# Nanobody variants against the GIY-YIG domain of DP2720

A binder at this site has to cover exposed hydrophobic side chains while accommodating the charged residues and backbone groups among them. The surface is formed mainly by strands and a neighbouring helix in the GIY-YIG domain of UPF0213 protein DP2720 from Desulfotalea psychrophila. All structures and effects on binding described here are computed, not measured.

Target sequence: PAWFVYIVQCADGTLYTGITTNIARRITEHNSSAKGARYTRSRRPVMLVYRETCRDRSEASKREYAIKQLSPTRKRT

Starting nanobody (VHH): QLQLVESGGGLVQAGGSMRLSCAASRNIGRFYMGWHRQAPGKQRELVAKIDNYQTNVADSVKGRFTISRDNTKNTVYLQMNSLKVEDTAVYYCAALNLKVYLFYWGQGTQVTVSS

Structure prediction before any mutation:
């Protein structure tokens, strides 16, 4: 199955990167269920701003890691 | 910093076509560029994206919308064909610089599809 790397923008303007096989389902989880990430649950709603198709999970994981190493996260404090 | 200005929106009858333009204030060759839309009462959604390697459009517009870019003019386009009333929305150009993890929105342009 296809894997995707995606980025959402949270309500506070910060970005969150993840991987999934189903972007629509994952965004719904981020916005409405306990299955979303802890980071995004406190910053709802989130909105998809980027997606990238990968051949498999290994490629998606490597891509996710690379993107996260570039992320100077600004958090509201 | 990057400024994005959309143009080309307006009123069009269902079944018609329209092309949106997004002019950037500087070179966009290293950006992921995209178009999002926000219908009344709805959340903003990604409808198309383009970078140097691939394009993608949302399933709801597949076969009808095409995204393209002209890097010499720092401009991204959204060609919208076979328009439906449900395509009515404010359309926003967006740019993501993955190298520094920065994201920019345009001001938006209204597209209204009448039946």

Numbering runs sequentially along each chain and follows no antibody scheme. Each step changes the template, meaning the best nanobody so far, and is compared with it.

Step 1. The change p.Leu96Gly removes a CDR3 side chain that rests against target Tyr50. It is predicted to be damaging, and the starting design remains the template. The variant cannot be placed reliably on the target. Lost hydrophobic contact and a more flexible loop are both plausible causes.

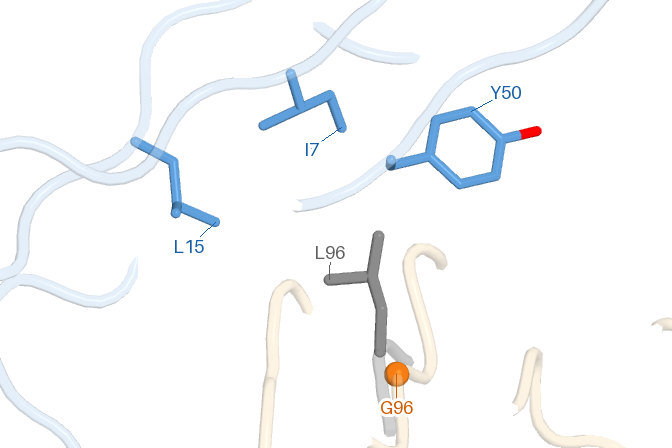
Close-up of p.Leu96Gly, with the old side chain in gray, the new residue in orange and target Ile7, Leu15 and Tyr50 in blue. Each close-up shows one of several predicted models, with close polar atoms joined by dashes; some don't hold up in repeat predictions, and the text doesn't count them.

Step 2. In CDR2, p.Asn56Gln lengthens an amide side chain that only grazes target Arg51. The variant scores about level with the template and is not kept. Gln56 brushes target Arg51 and Thr53, probably too lightly to matter.

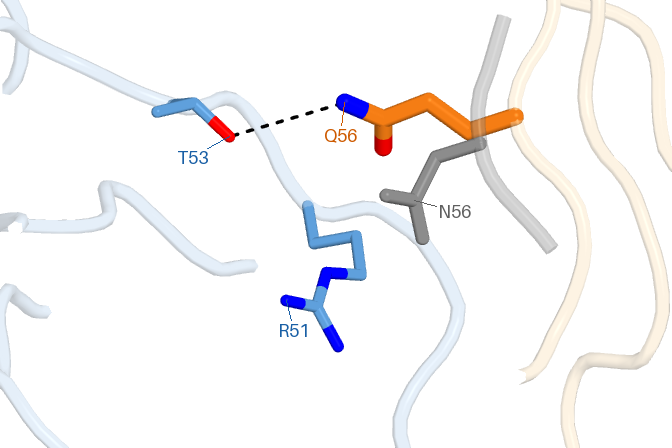
The change p.Asn56Gln beside target Arg51 and Thr53.

Step 3. The change p.Tyr101Phe takes the hydroxyl off a CDR3 residue that contacts target Leu15, Ile67 and Ser71 and hydrogen-bonds to Thr17. It is predicted to be tolerated, and the template keeps tyrosine. Phenylalanine retains the packing without the hydrogen bond, which suggests that this bond adds little.

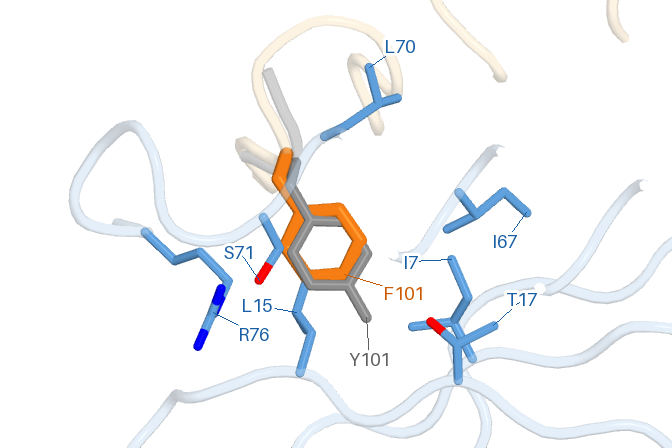
The change p.Tyr101Phe among target Leu15, Thr17, Ile67 and Ser71.

Step 4. In CDR2, p.Lys49Gln replaces a lysine that hydrogen-bonds to the backbone of target Arg51. The variant comes out ahead in the prediction and becomes the template. Gln49 keeps that bond and also lies against target Tyr50 and Arg51, while binder Leu98 gains contact with target Ile67. A neutral amide probably sits more comfortably beside an arginine than another positive charge does.

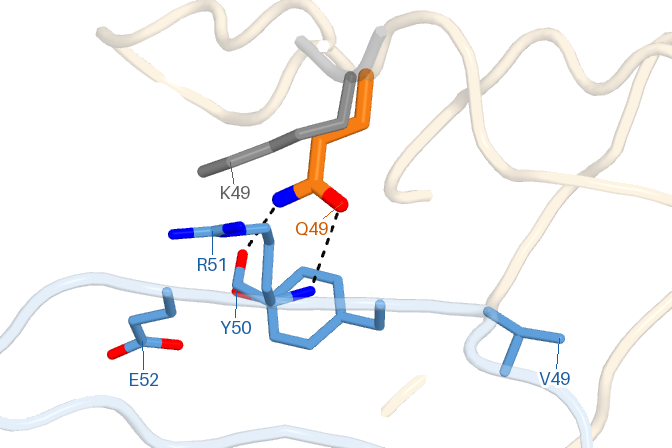
The change p.Lys49Gln alongside target Val49, Tyr50, Arg51 and Glu52.

Step 5. The change p.Tyr32Ala shortens a CDR1 residue that, in this template, touches target Tyr50 and hydrogen-bonds to Arg63. It is predicted to be advantageous and is carried forward. Alanine still meets target Tyr50, although the hydrogen bond is gone. The larger ring may have crowded this spot, costing more than its bond returned.

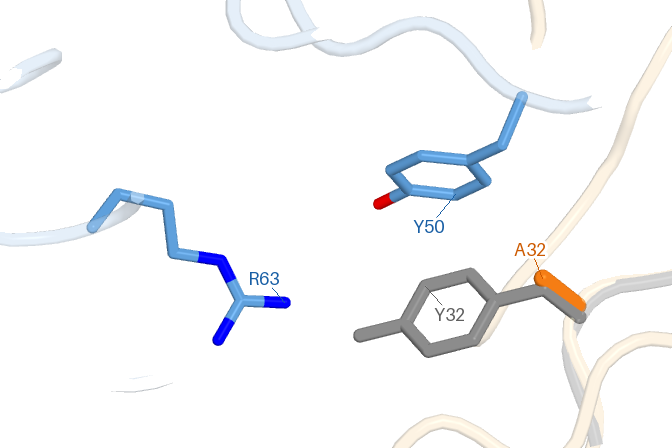
The change p.Tyr32Ala with target Tyr50 and Arg63.

Step 6. The CDR3 changes p.Leu98Tyr, p.Lys99Leu and p.Phe103Arg come together. Leu98 contacts target Tyr50 and Ile67, Lys99 skims target Leu70, and Phe103 covers target Leu15 and Val49. The variant scores far below the template and is dropped. No dependable model of its complex emerges. Arginine on a hydrophobic patch, or extra bulk at position 98, could be responsible, but the effects cannot be separated.

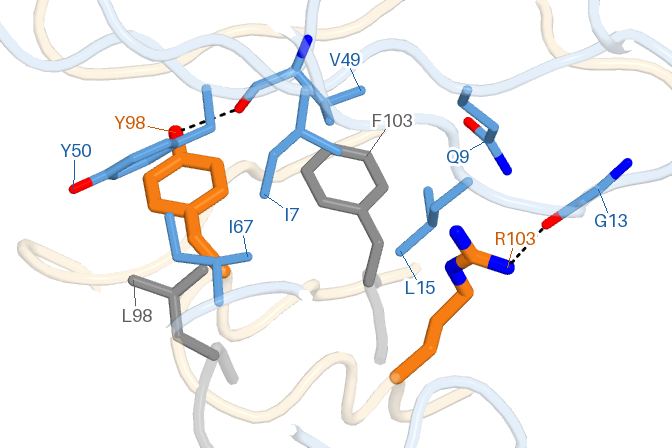
The changes p.Leu98Tyr and p.Phe103Arg near target Leu15, Val49, Tyr50 and Ile67.

Step 7. This step combines p.Gln54Thr, p.Leu96Trp and p.Leu98Ser. In CDR2, Gln54 hydrogen-bonds to the backbone of target Arg51 and touches Glu52. Both leucines meet target Tyr50, and Leu98 also reaches target Ile67. The variant is expected to be a much weaker binder and is set aside. Its placement is uncertain, but making one leucine bulky and the other small and polar may spoil the fit around target Tyr50.

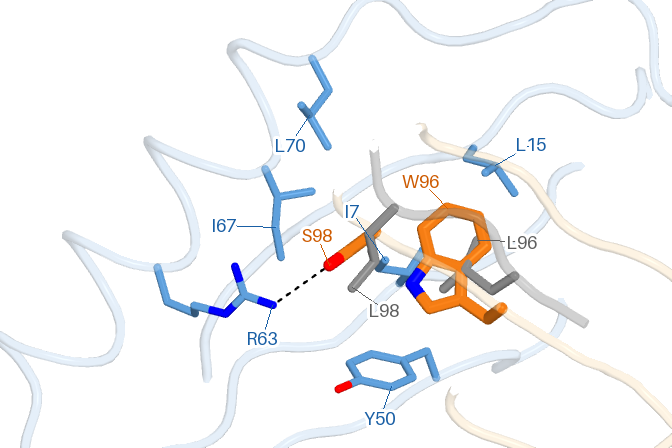
The changes p.Leu96Trp and p.Leu98Ser near target Leu15, Tyr50 and Ile67.

Step 8. The change p.Ala32Leu enlarges the CDR1 side chain that touches target Tyr50. It is expected to hurt greatly, so alanine stays. Leu32 still touches the tyrosine, but binder Leu98 loses contact with target Tyr50 and Ile67. The added bulk appears to displace CDR3, so a more hydrophobic residue can leave the interface less well packed.

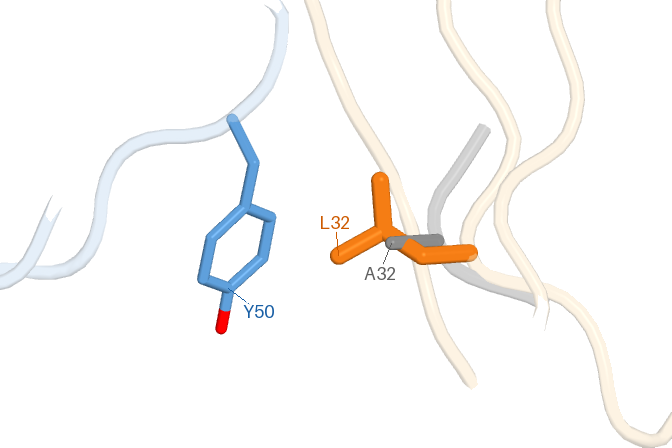
The change p.Ala32Leu next to target Tyr50.

Step 9. Here p.Ala32Ile accompanies p.Leu102Lys and p.Phe103Pro in CDR3. Ala32 meets target Tyr50, Leu102 grazes target Leu15, and Phe103 lies over target Leu15 and Val49. The variant comes out far behind in the prediction and is not kept. Ile32 and Lys102 keep the old contacts, while Pro103 trades target Val49 for Gln9. Binder Leu98 loses target Tyr50, and binder Tyr101 loses target Pro72. Crowding at position 32 would echo step 8, though proline may also distort the loop.

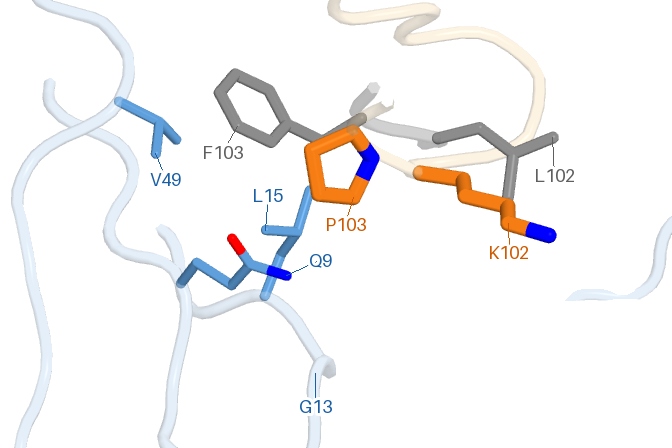
The changes p.Leu102Lys and p.Phe103Pro with target Gln9, Leu15 and Val49.

Step 10. The change p.Tyr101Leu replaces a ring that now contacts target Leu15, Ile67, Ser71 and Pro72 and hydrogen-bonds to the side chain and backbone of Thr17. The predicted result is about even, leaving the template unchanged. Leu101 settles against target Ile67, Leu70 and Thr73, bonding to the threonine through its own backbone, while binder Leu98 loses target Ile67. The new contacts seem to make up for the old.

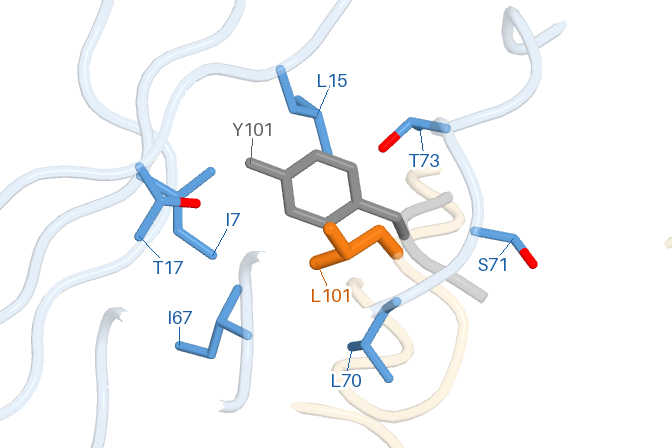
The change p.Tyr101Leu among target Leu15, Thr17, Ile67, Leu70 and Thr73.

Step 11. This step combines p.Met33Val, p.Val100Gly and p.Phe103Leu. Met33 in CDR1 has no lasting target contact, Val100 in CDR3 skims target Leu70, and Phe103 covers target Leu15 and Val49. The variant is expected to be a stronger binder, and all three changes enter the template. Leu103 keeps the old contacts and adds target Gln9, and the binder's framework residue Trp105 gains target Val49. Neither Val33 nor Gly100 engages the target consistently. Leucine may fit this patch better, but the other changes could act through loop shape, so none can take sole credit.

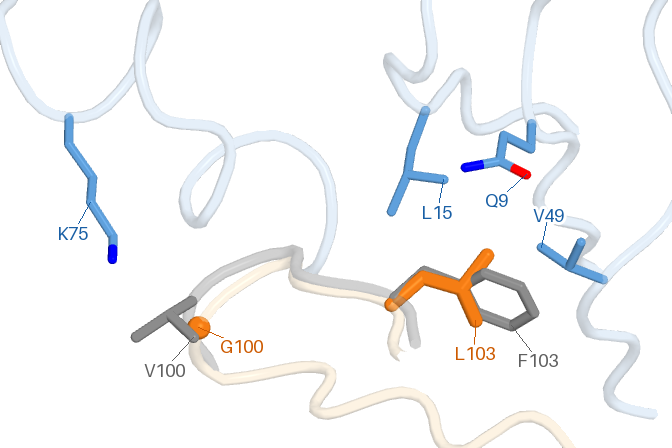
The changes p.Val100Gly and p.Phe103Leu with target Gln9, Leu15, Val49 and Lys75.

Step 12. The changes are p.Ala32Tyr, p.Asn56Ser and p.Tyr101Ser. Ala32 touches target Tyr50, and Asn56 now rests on target Arg51. Tyr101 sits among target Leu15, Ile67, Leu70, Ser71 and Pro72, hydrogen-bonding to Thr17 and the Leu15 backbone. The variant scores below the template and is dropped. Tyr32 regains its bond to target Arg63, but binder Leu98 loses target Tyr50 and Ser56 makes no lasting contact. Ser101 only touches target Leu15 and bonds to Ser71. Both crowding at 32 and lost packing at 101 probably contribute.

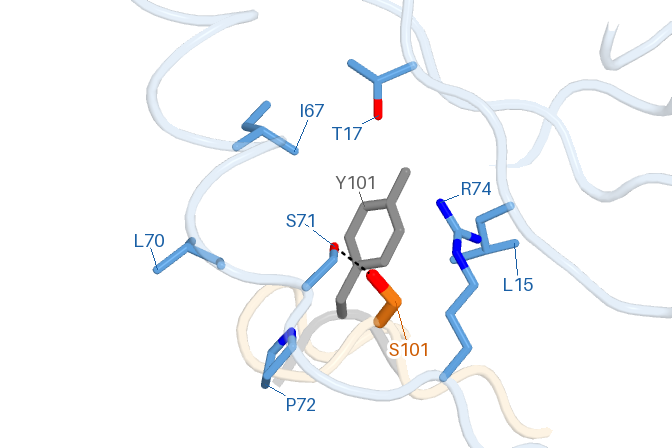
The change p.Tyr101Ser among target Leu15, Thr17, Ile67, Ser71 and Pro72.

Step 13. CDR2 receives p.Gln49Lys, p.Gln54Arg and p.Asn56Glu. Gln49 contacts target Tyr50 and Arg51 and bonds to the latter's backbone, Gln54 now only brushes target Arg51 to Thr53, and Asn56 leans on target Arg51. The set is predicted to be damaging and is not adopted. Lys49 keeps the backbone bond but loses its packing against target Arg51, Arg54 has no stable partner, and binder Leu103 loses target Leu15. Glu56 forms a salt bridge with target Arg51 and hydrogen bonds with Thr53, and binder Leu46 and Gly100 also gain contacts. These gains apparently fail to offset the costs, which likely include the lysine.

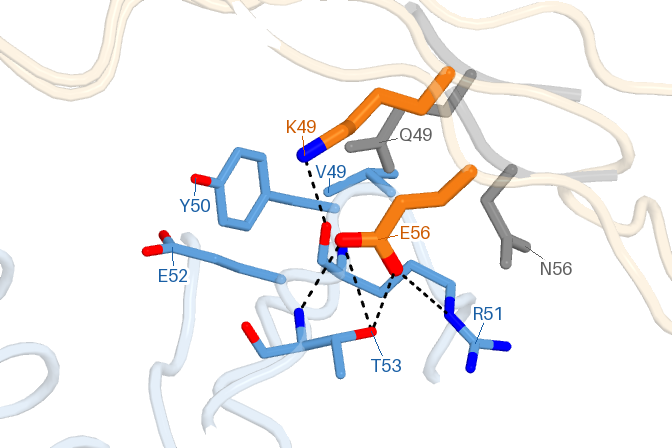
The changes p.Gln49Lys and p.Asn56Glu along target Tyr50, Arg51, Glu52 and Thr53.

Step 14. CDR3 receives p.Leu98Phe, p.Lys99Gly and p.Leu103Gly. Leu98 meets target Tyr50, Lys99 grazes target Leu70, and Leu103 contacts target Gln9, Leu15 and Val49. The combination is expected to hurt badly, and the template stands. With no reliable bound arrangement, contacts cannot explain the result. The glycines may loosen the loop, and one of them removes a side chain that covered hydrophobic surface.

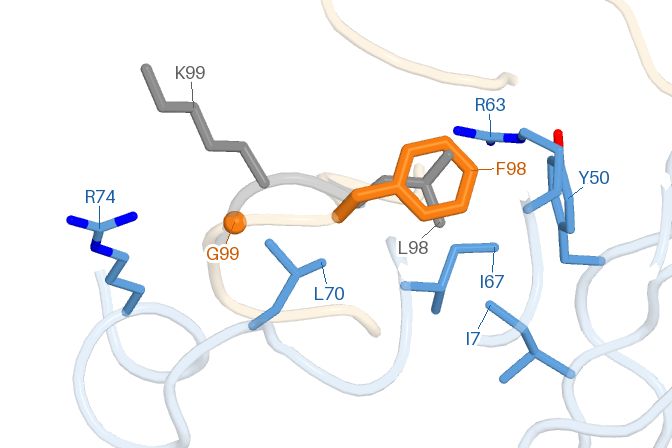
The changes p.Leu98Phe and p.Lys99Gly near target Tyr50, Arg63, Ile67 and Leu70.

Step 15. The change p.Tyr101Leu is made in the current template, where the tyrosine spans target Leu15, Ile67 and Leu70 to Pro72 and bonds to Thr17 and the Leu15 backbone. It is predicted to be tolerated but is not carried forward. Leu101 contacts target Ile67 and Ser71, binder Gln54 gains target Glu52, and binder Gly100 forms a backbone-to-backbone hydrogen bond with target Leu70. As in step 10, a sizeable aliphatic group seems able to stand in for the ring.

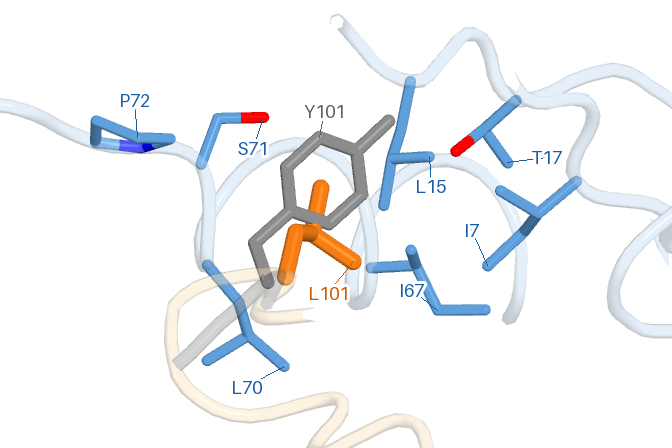
The change p.Tyr101Leu with target Leu15, Ile67, Leu70, Ser71 and Pro72.

Step 16. In CDR2, p.Asp51Glu extends an acidic side chain that just reaches target Tyr50. The variant scores on a par with the template, which keeps aspartate. Glu51 presses against target Tyr50 and hydrogen-bonds to it, but approaches the like charge of target Glu52, and binder Trp105 loses target Val49. The gains and costs may cancel.

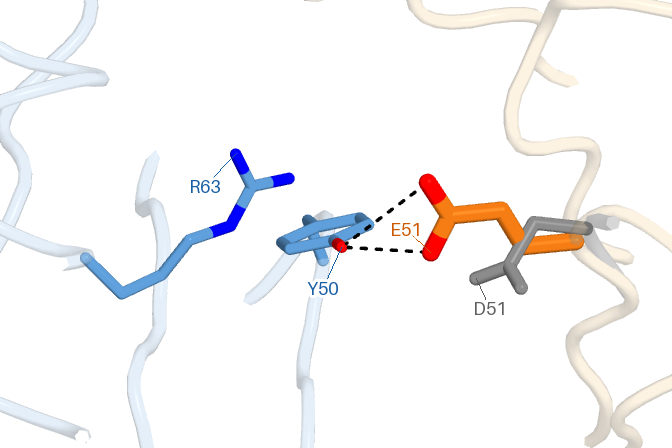
The change p.Asp51Glu beside target Tyr50 and Arg63.

Step 17. The change p.Tyr101Thr puts a short, branched residue in place of the ring that lies between target Leu15, Thr17 and the stretch from Ile67 to Pro72. The variant is expected to be a weaker binder and is not kept. Thr101 makes only glancing contact with target Leu15, Ser71 and Thr73. Since phenylalanine and leucine are tolerated, the likely cause is too little hydrophobic bulk.

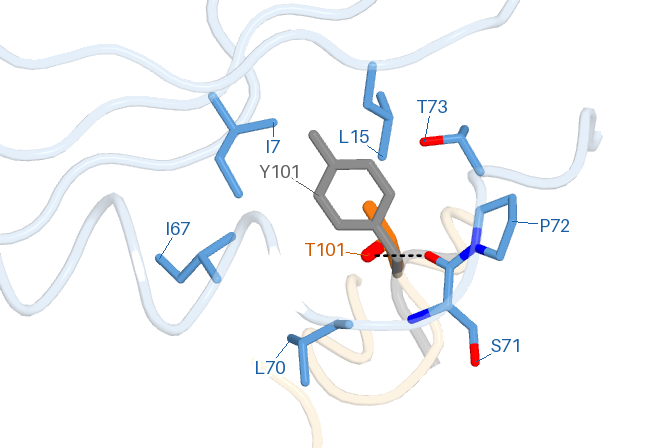
The change p.Tyr101Thr among target Leu15, Ile67, Ser71 and Thr73.

Step 18. This step joins p.Ala32Tyr, p.Gln54His and p.Leu103Tyr. Ala32 touches target Tyr50, Gln54 skims target Arg51 to Thr53, and Leu103 covers target Gln9, Leu15 and Val49. The variant scores far below the template and is set aside. Tyr32 bonds to target Arg63, His54 has no persistent contact, and Tyr103 misses target Leu15. Binder Leu98 loses target Tyr50, and binder Trp105 loses target Val49. The larger rings at 32 and 103 may each displace a neighbour.

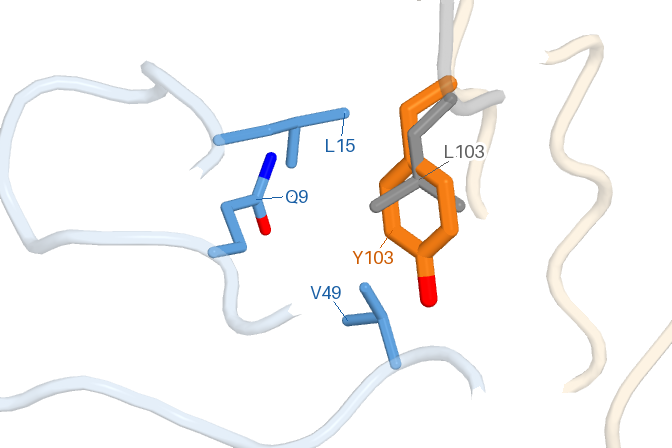
The change p.Leu103Tyr with target Gln9, Leu15 and Val49.

Step 19. On its own, p.Gln49Lys replaces the amide that lies against target Tyr50 and Arg51 and bonds to the Arg51 backbone. The variant comes out far behind in the prediction, so glutamine stays. Lys49 keeps the bond and the tyrosine contact but no longer nestles against target Arg51, while binder Gln54 gains target Glu52. The direction agrees with step 4 and fits repulsion between the positive charges, though the contacts do not explain why the effect is larger here.

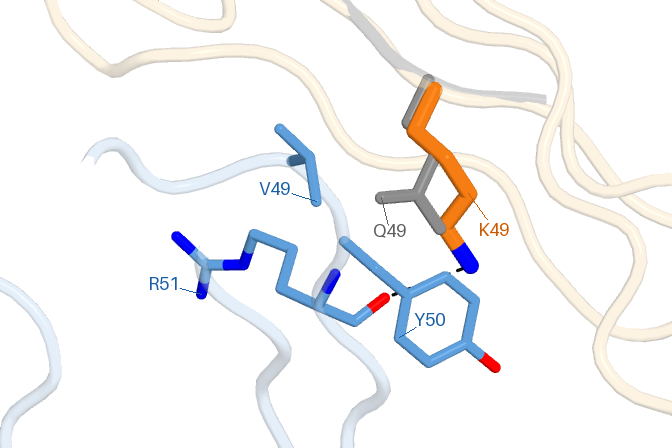
The change p.Gln49Lys alongside target Val49, Tyr50 and Arg51.

The best design in the series is the template from step 11, which carries p.Tyr32Ala, p.Met33Val, p.Lys49Gln, p.Val100Gly and p.Phe103Leu. It scores far above the starting nanobody, and its interface is predicted with confidence.

Final nanobody: QLQLVESGGGLVQAGGSMRLSCAASRNIGRFAVGWHRQAPGKQRELVAQIDNYQTNVADSVKGRFTISRDNTKNTVYLQMNSLKVEDTAVYYCAALNLKGYLLYWGQGTQVTVSS

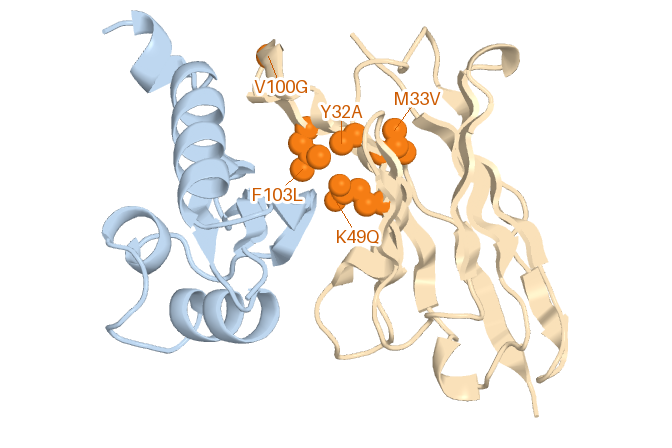
The whole final complex, with the target in pale blue, the binder in pale orange and the side chains that differ from the start as orange spheres.

The predictions favor a binder that surrounds target Tyr50 with closely fitted nonpolar side chains: a small alanine at position 32 and leucines at 96 and 98. Position 49 is better served by glutamine than lysine, since it bonds to the backbone of target Arg51 without bringing a like charge. Position 101 needs a sizeable hydrophobic group near target Ile67, with tyrosine, phenylalanine and leucine about equal. Position 103 covers target Leu15 and Val49 and is leucine in the best design, although that change is never tested alone. The binder's framework residues His36, Arg44, Leu46 and Trp105 complete the modelled interface along target Met47 to Val49 and at Gln9, but are not varied.

The predictions disfavor bulk at binder position 32, lysine at 49, glycine at 96 and small polar residues at 101. Combined changes that replace Leu98, or put arginine, proline, glycine or tyrosine at 103, also fare very poorly. Across this series, an extra hydrogen bond or salt bridge does little for predicted binding when the surrounding packing suffers.